Design review of a minibinder against a Bacteroidota four-helix bundle protein

Target sequence: MAGYYKPKGNVLLDKSYQFAVRIEKLSESLNKERKFNIAGQIGRSGTAIGALSREAQRAESDKDFVHKLNIALKEADETQFWLNLAGDCGYIVKEEHDSLFSSCDELIRLLVSIINSKKRNF

Starting binder, 64 residues: VEKILEFARELPPETAVLLLIYFYENDEIDGEAFREIAARMSPEQRALLREQGTSEKVRRALAQ

The two are predicted to dock like this:
Amino acid sequence: MAGYYKPKGNVLLDKSYQFAVRIEKLSESLNKERKFNIAGQIGRSGTAIGALSREAQRAESDKDFVHKLNIALKEADETQFWLNLAGDCGYIVKEEHDSLFSSCDELIRLLVSIINSKKRNF
Amino acid sequence: VEKILEFARELPPETAVLLLIYFYENDEIDGEAFREIAARMSPEQRALLREQGTSEKVRRALAQ
């Protein structure tokens, strides 16, 4: 791996980027198998989690920060939908489905924890 | 403290450590809460906390 991304020490940013790399590779694999609709959908939603999390670091307020992370949370939920669809259609093997689904679930739990912590300080 | 512990219980153990560091470095918790949560972690988690918690703020909190 070329290593252009530098670890930030921010657990959400670092893990969401690691997930984005895996999703991009899955999307490419699905494209090679001519599963164009699901490849596009999962690629967009799965990489948006990290993109929105990074965008949130430039939020103009705590409420804007929470708003941006809530959008990231919706993208994570959507990504789990596409992973289930890919698995149920037989496009990815159980091991790949379970690993990616679990990683996405970890991001969901991180997002919820951070959002709730920020809201407690409102 | 208890609400943070509740969320952390459903995370992989090493991720829970990184989240604790995140909360302390971002002033979401104070040093007392940081130390209380750290004390409830496993020996493996506390070792990772020392390894990953390299900022002076975290190091000072762990020294107490």

The site lay along the target helix that runs from E106 to R120, together with N10, V11 and K15 near the target's N-terminus. It offered a hydrophobic strip, formed by V11, L110 and I114, bordered by polar and charged side chains. The starting binder met it with its first two helices and the loops that follow them. All structures and binding effects described here came from computation, not from experiment. Each design made one change to the parent, meaning the best binder up to that point, and was compared with it.

L18→G, in the binder's second helix, was computed to be unfavorable. The leucine had rested against the target's V11, which glycine hardly reached. Binder E14 gained a salt bridge to target K15, while binder T15 lost its contact with that lysine. The loss of hydrophobic cover probably outweighed the new ion pair, and glycine also tends to destabilize a helix. The starting binder remained the parent.

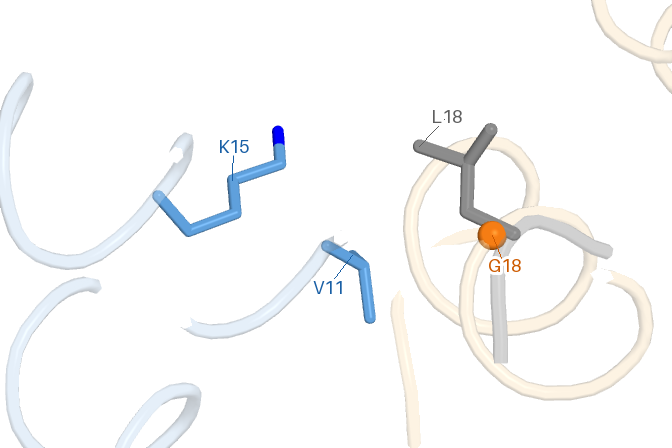
L18→G beside target V11 and K15, with the old side chain in gray, the new one in orange and target residues in blue. In every panel, a dashed line is a polar contact in that particular model; the text counts only contacts that most of the models share.

E28→P, in the loop after the second helix, was expected to reduce affinity and was dropped. The glutamate had formed a salt bridge with the target's K118 and hydrogen bonds with S117 and N121, while its backbone bonded to R120. Proline only grazed S117 and N121. With neither a charge nor a polar side chain, it was apparently a poor partner for this end of the target helix.

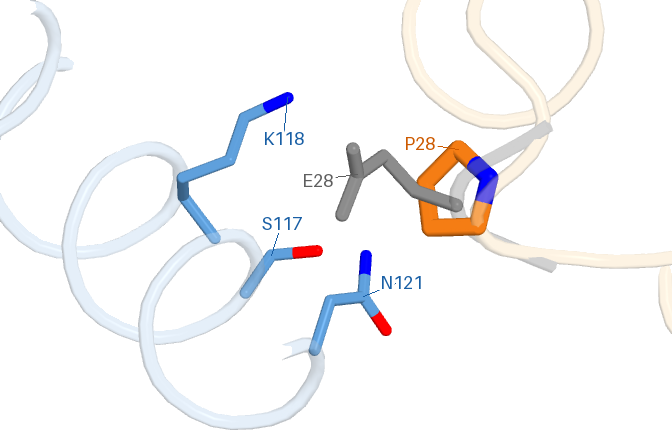
E28→P with target S117, K118 and N121.

F23→M left predicted affinity about the same, so the parent stood. The phenylalanine, in the second helix, had lain across the target's S113, I114 and S117. Methionine kept I114 and S117 but let go of S113, suggesting that a flexible hydrophobic chain could do the ring's job here.

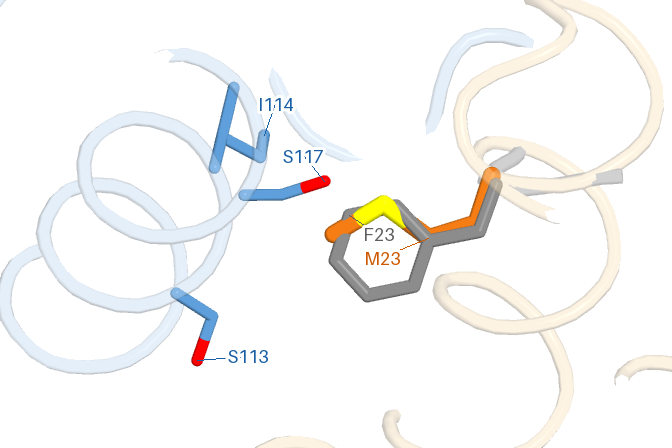
F23→M with target S113, I114 and S117.

E14→S, near the start of the second helix, was computed to be favorable, and this design became the parent. Neither glutamate nor serine made a lasting contact with the target, and the only difference noted elsewhere was the loss of the hydrogen bond from binder E28 to target N121. The contacts did not explain the gain.

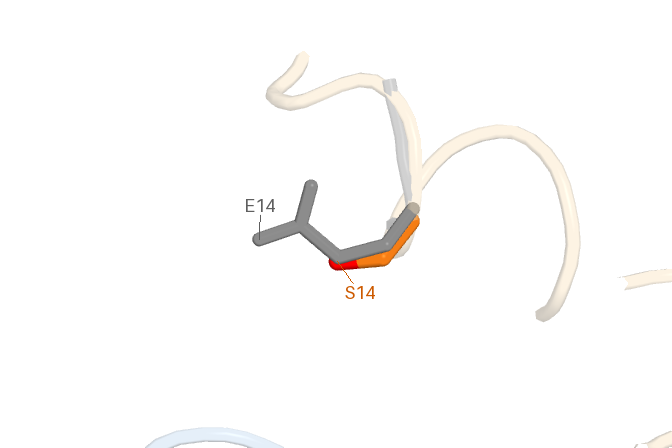
E14→S with the old binder laid onto the new pose and no target residue near enough to draw.

Shortening a side chain with E25→D was expected to reduce affinity. In the parent, this glutamate at the far end of the second helix lay against the target's G9 and N10 and hydrogen bonded to the backbone of N10 and V11. Aspartate held none of these contacts. It has the same charge but one carbon less, so reach was the likely problem. Binder E28 recovered its bond to target N121, but that did not compensate, and E25 stayed.

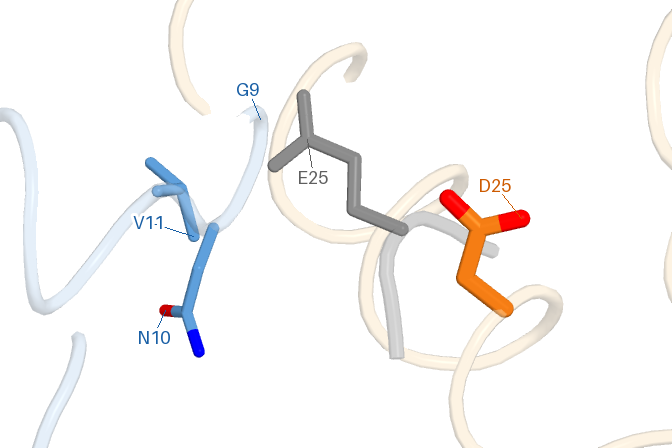
E25→D with target G9, N10 and V11.

T15→N, also in the second helix, was expected to enhance affinity. In the parent, threonine had simply leaned on the target's R109. Asparagine kept that contact and added hydrogen bonds to the R109 backbone and to S113. Its amide can both donate and accept hydrogen bonds, which seemed to suit this polar stretch of the target helix. The change was carried forward alongside S14.

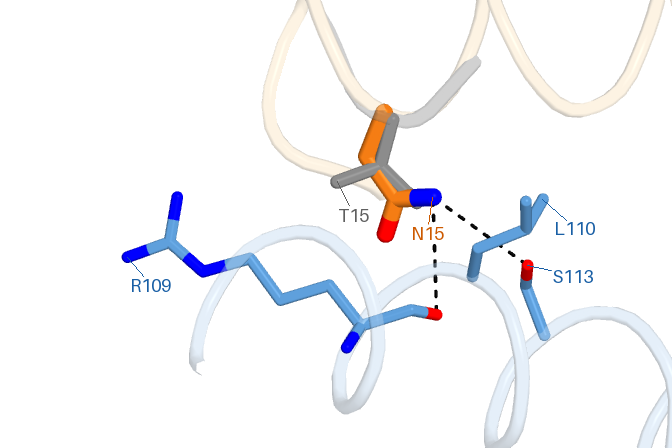
T15→N with target R109, L110 and S113.

Q52→E, in the binder's fourth helix, was computed to be roughly neutral and was not adopted. The glutamine's hydrogen bond to target K15 became a salt bridge, but the new negative charge also sat close to target E106. Attraction and repulsion may have cancelled.

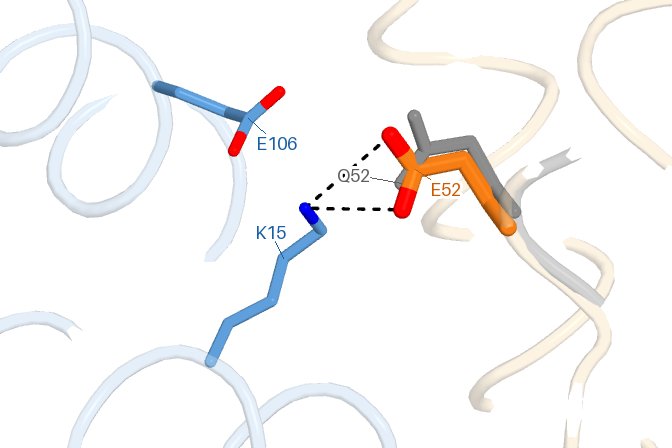
Q52→E with target K15 and E106.

A8→L, in the first helix, was computed to be favorable and joined S14 and N15 in the parent. Neither alanine nor leucine held a persistent contact with the target. Around the change, however, binder K3 and I4 came to rest on the target's F122, and binder F7 lost its contact with S113. The effect was presumably indirect, with the larger side chain adjusting how the first helix sat and bringing its N-terminal end against the target's last residue.

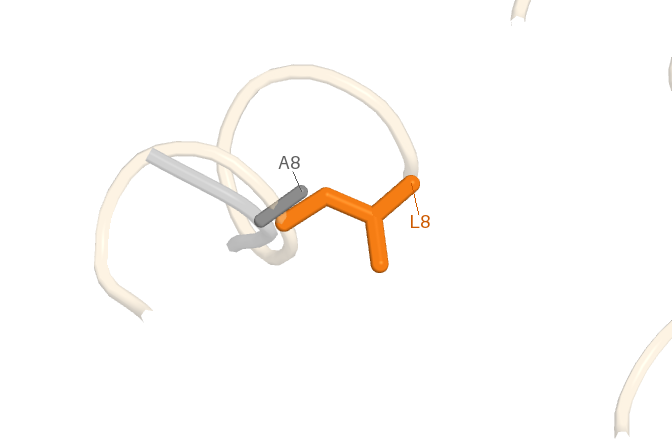
A8→L, with no target residue near enough to draw.

The loop change E28→I was expected to reduce affinity sharply and was rejected. In the parent, the glutamate still formed its salt bridge with target K118. With isoleucine, the binder could not be placed reliably on the target. As with proline, the charge partner for the lysine was gone, which probably contributed, although there were no trustworthy new contacts to inspect.

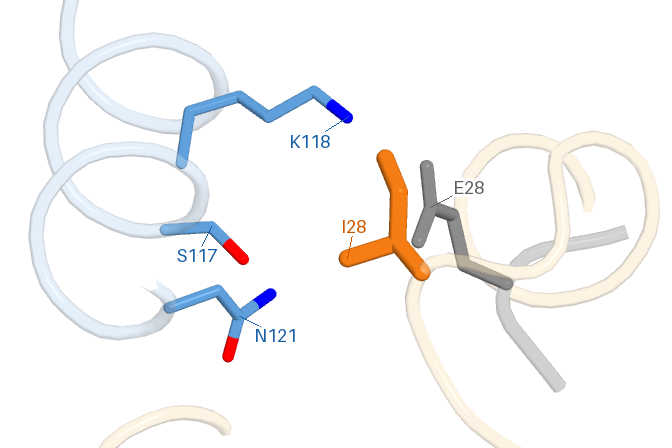
E28→I with target S117, K118 and N121.

Enlarging a ring in the first helix with F7→W was computed to be unfavorable. By this stage the phenylalanine lay among the target's N116, S117, R120 and F122. Tryptophan kept all of these and added S113, but binder K3 lost touch with F122 and binder L11 with S113. The bulkier ring may have won its extra contact by displacing its neighbors. The parent kept F7.

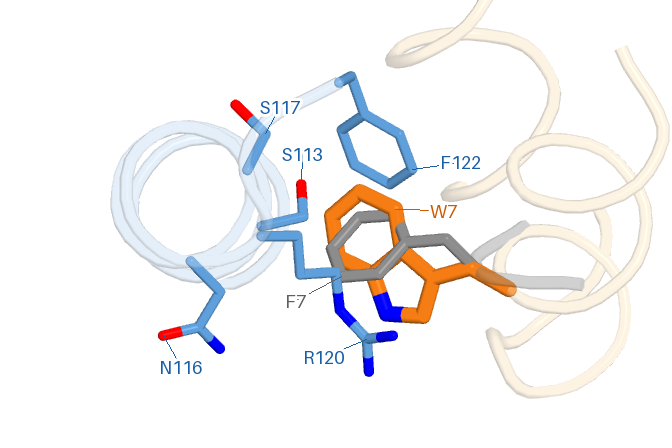
F7→W with target S113, N116, S117, R120 and F122.

L19→H, in the middle of the second helix, was expected to reduce affinity and was not kept. The leucine had sat against the target's S113 and I114. Histidine preserved those contacts and hydrogen bonded to S113 and S117, and binder F7 regained S113. However, the contact between binder K3 and target F122 disappeared, as did the salt bridge from binder E28 to target K118. A rigid, polar ring probably fitted less well than leucine beside I114, and its hydrogen bonds did not repay the losses elsewhere.

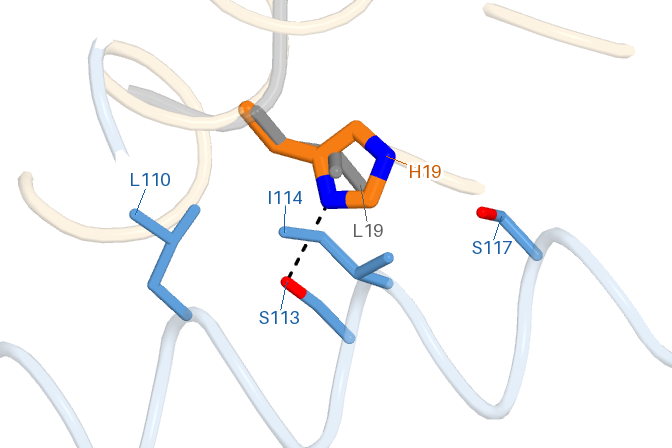
L19→H with target L110, S113, I114 and S117.

F7→L was computed to be strongly unfavorable, leaving the parent as it was. The phenylalanine's place among the target's N116, S117, R120 and F122 gave way to a complex with no dependable binding arrangement. Leucine is hydrophobic too, but it lacks a flat aromatic face, which can lie well against arginine or another phenylalanine. Together with the tryptophan result, this suggested that both shape and size mattered.

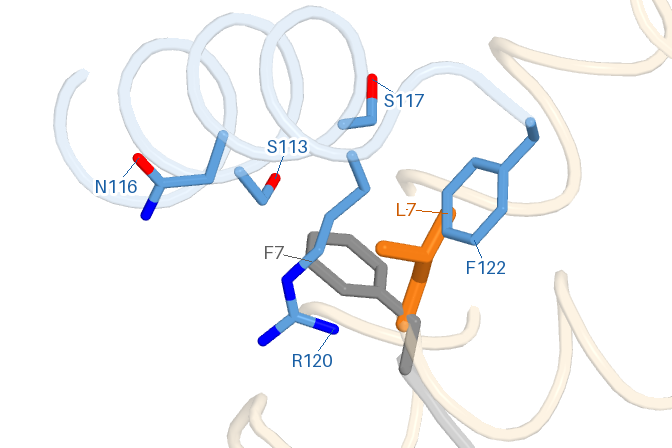
F7→L laid onto the parent's pose, with target S113, N116, S117, R120 and F122.

For L19→Y, the expected reduction in affinity was large, and the leucine was retained. Where leucine had fitted against the target's S113 and I114, tyrosine left the binder's position uncertain. Histidine and tyrosine both put a rigid ring with a polar group here, and the larger one fared worse, which pointed to limited room at the center of the interface.

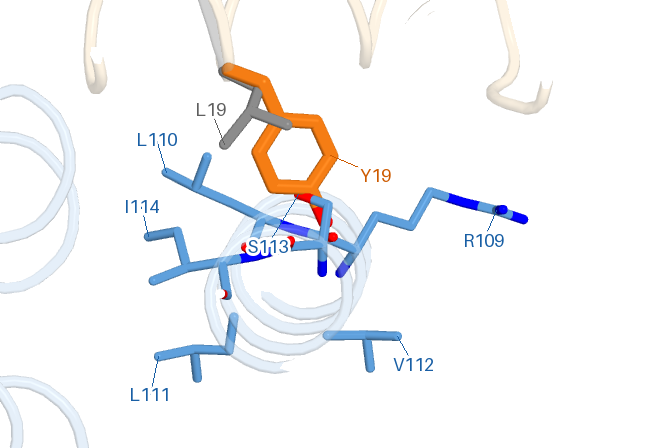
L19→Y laid onto the parent's pose, with the target stretch from R109 to I114.

P12→I, in the loop between the first two helices, was computed to be highly unfavorable. Proline had only brushed the target's R109, whereas isoleucine lay against E106 and bonded to it through the backbone. The whole binder shifted. Its L11 picked up target E106 and R109, its F7 traded S117 for S113, and its K3 and I4 came away from F122. Proline restricts the backbone, so its value probably lay in holding the helices in position. It stayed in the parent.

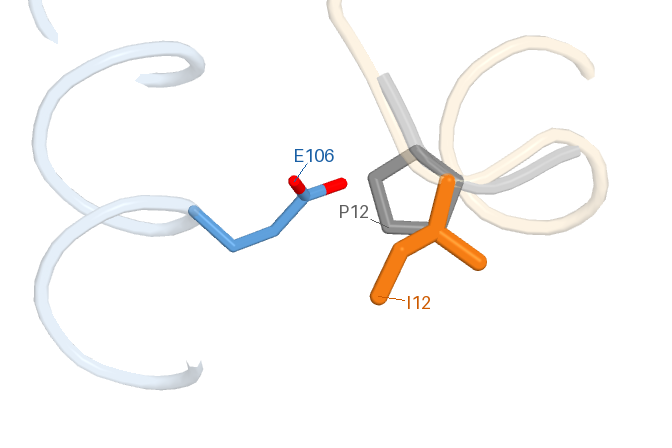
P12→I with target E106, the old binder laid onto the new pose.

Reversing a charge with E25→R was expected to reduce affinity severely, and the design was discarded. The parent's glutamate lay along the target's G9 and N10 and hydrogen bonded to the backbone of V11. With arginine, no credible docking emerged. Backbone NH groups at the start of a helix, where V11 sits, favor an acceptor, and arginine's side chain is a donor. Taken with aspartate, this implied a need for both the carboxylate and its reach.

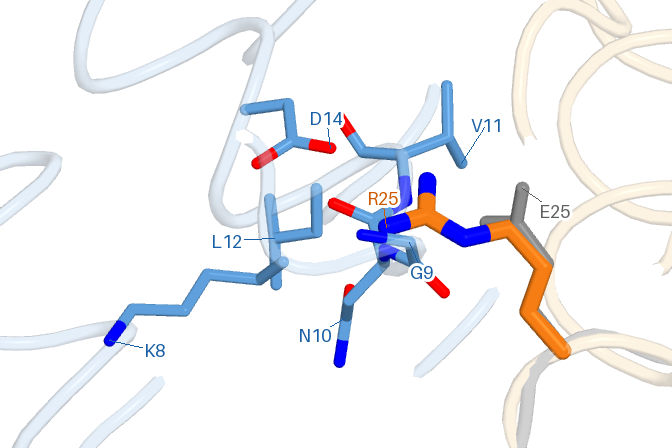
E25→R laid onto the parent's pose, with target K8, G9, N10, V11, L12 and D14.

E28→M was computed to be very unfavorable and was set aside. Methionine has roughly the reach of glutamate but cannot form its salt bridge with target K118, and the modelled complex became unreliable. Proline, isoleucine and methionine differ widely in shape, yet all fell short, so the loss of the carboxylate was the likeliest common cause.

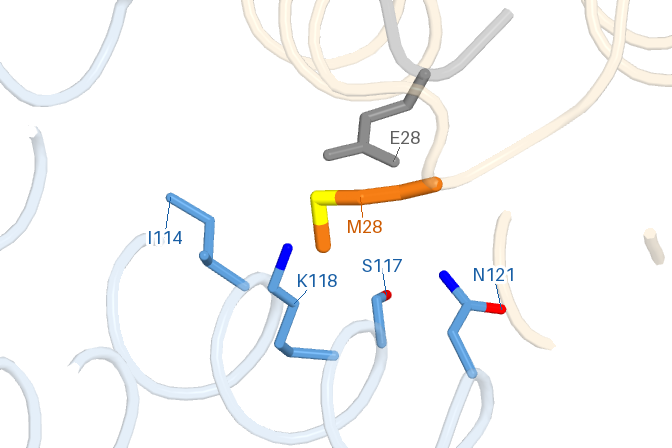
E28→M with target I114, S117, K118 and N121.

F7→Y made little difference to expected affinity, and the parent kept phenylalanine. Tyrosine retained the contacts with the target's S117, R120 and F122, exchanged N116 for S113, and hydrogen bonded to the S113 backbone. Meanwhile binder N15 lost its bond to the backbone of target R109. One hydrogen bond seemed to have been traded for another, with the six-membered ring still serving the site better than leucine or tryptophan had.

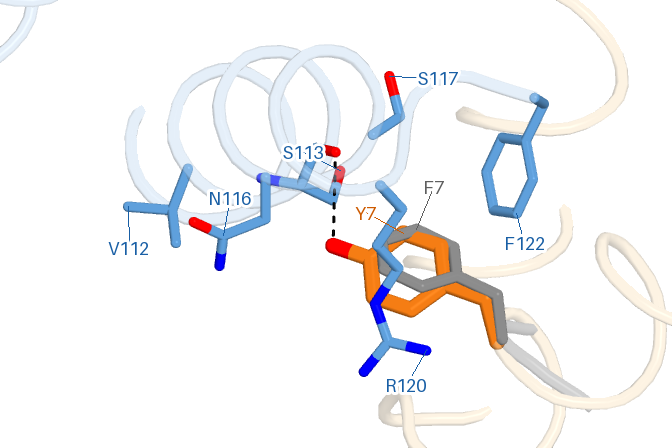
F7→Y with target V112, S113, N116, S117, R120 and F122.

S55→A, in a loop after the fourth helix, was computed to be unfavorable and was not taken up. Serine and alanine both made only glancing contact with the target's G9, so the interface offered no explanation. The hydroxyl may have supported the binder's own structure.

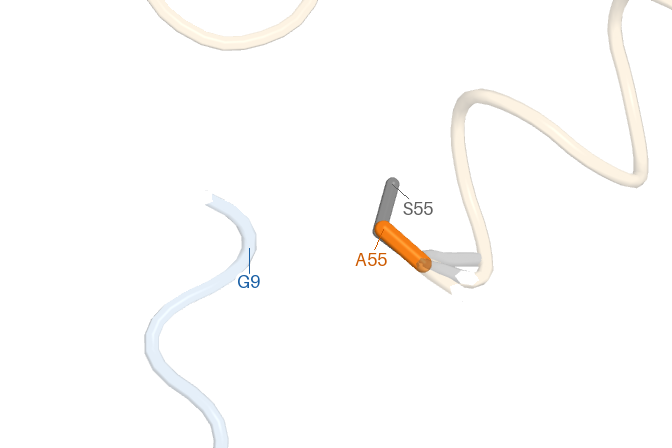
S55→A with target G9.

The best design overall carried A8→L, E14→S and T15→N. It was expected to have much higher affinity than the starting binder, and its interface was predicted with confidence. Of these changes, only N15 contacted the target directly.

Final binder: VEKILEFLRELPPSNAVLLLIYFYENDEIDGEAFREIAARMSPEQRALLREQGTSEKVRRALAQ

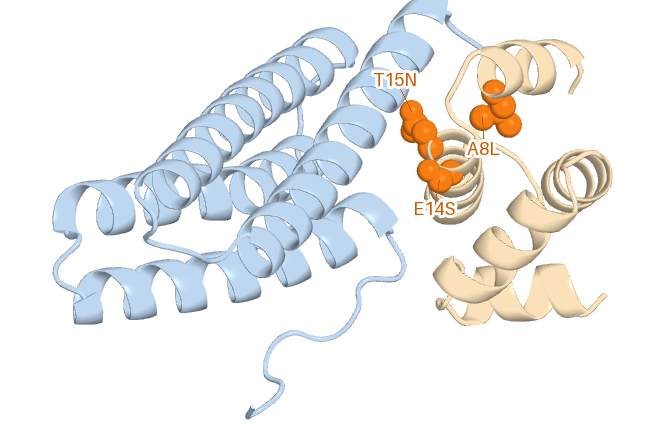
The whole final complex, with the target in pale blue, the binder in pale orange and the side chains that differ from the start as orange spheres.

The predictions favored a hydrophobic center with well-matched polar groups around it. In the final model, binder L19 lay against target S113 and I114, and binder I21 and Y22 covered V11, with Y22 also reaching L12 and I114. Binder L18 rested on target K15 and E106. Position 19 favored leucine over histidine or tyrosine, position 18 favored leucine over glycine, and position 23 accepted phenylalanine or methionine. At the target's C-terminal end, R120 and F122 favored phenylalanine or tyrosine at binder position 7, with binder K3 and I4 also against F122 and binder E10 paired with R120.

Among the polar contacts, the predictions favored glutamate at binder position 25 for the target backbone at V11, glutamate at 28 for target K118, and asparagine at 15 for target R109 and S113. Binder L8, S14, P12 and S55 were preferred despite little or no contact with the target. The changes to avoid, on these predictions, were a nonpolar residue at 28, a shorter or positive one at 25, a polar ring at 19, leucine or tryptophan at 7, and isoleucine in place of P12. Added contacts were not enough when they came at the expense of existing ones.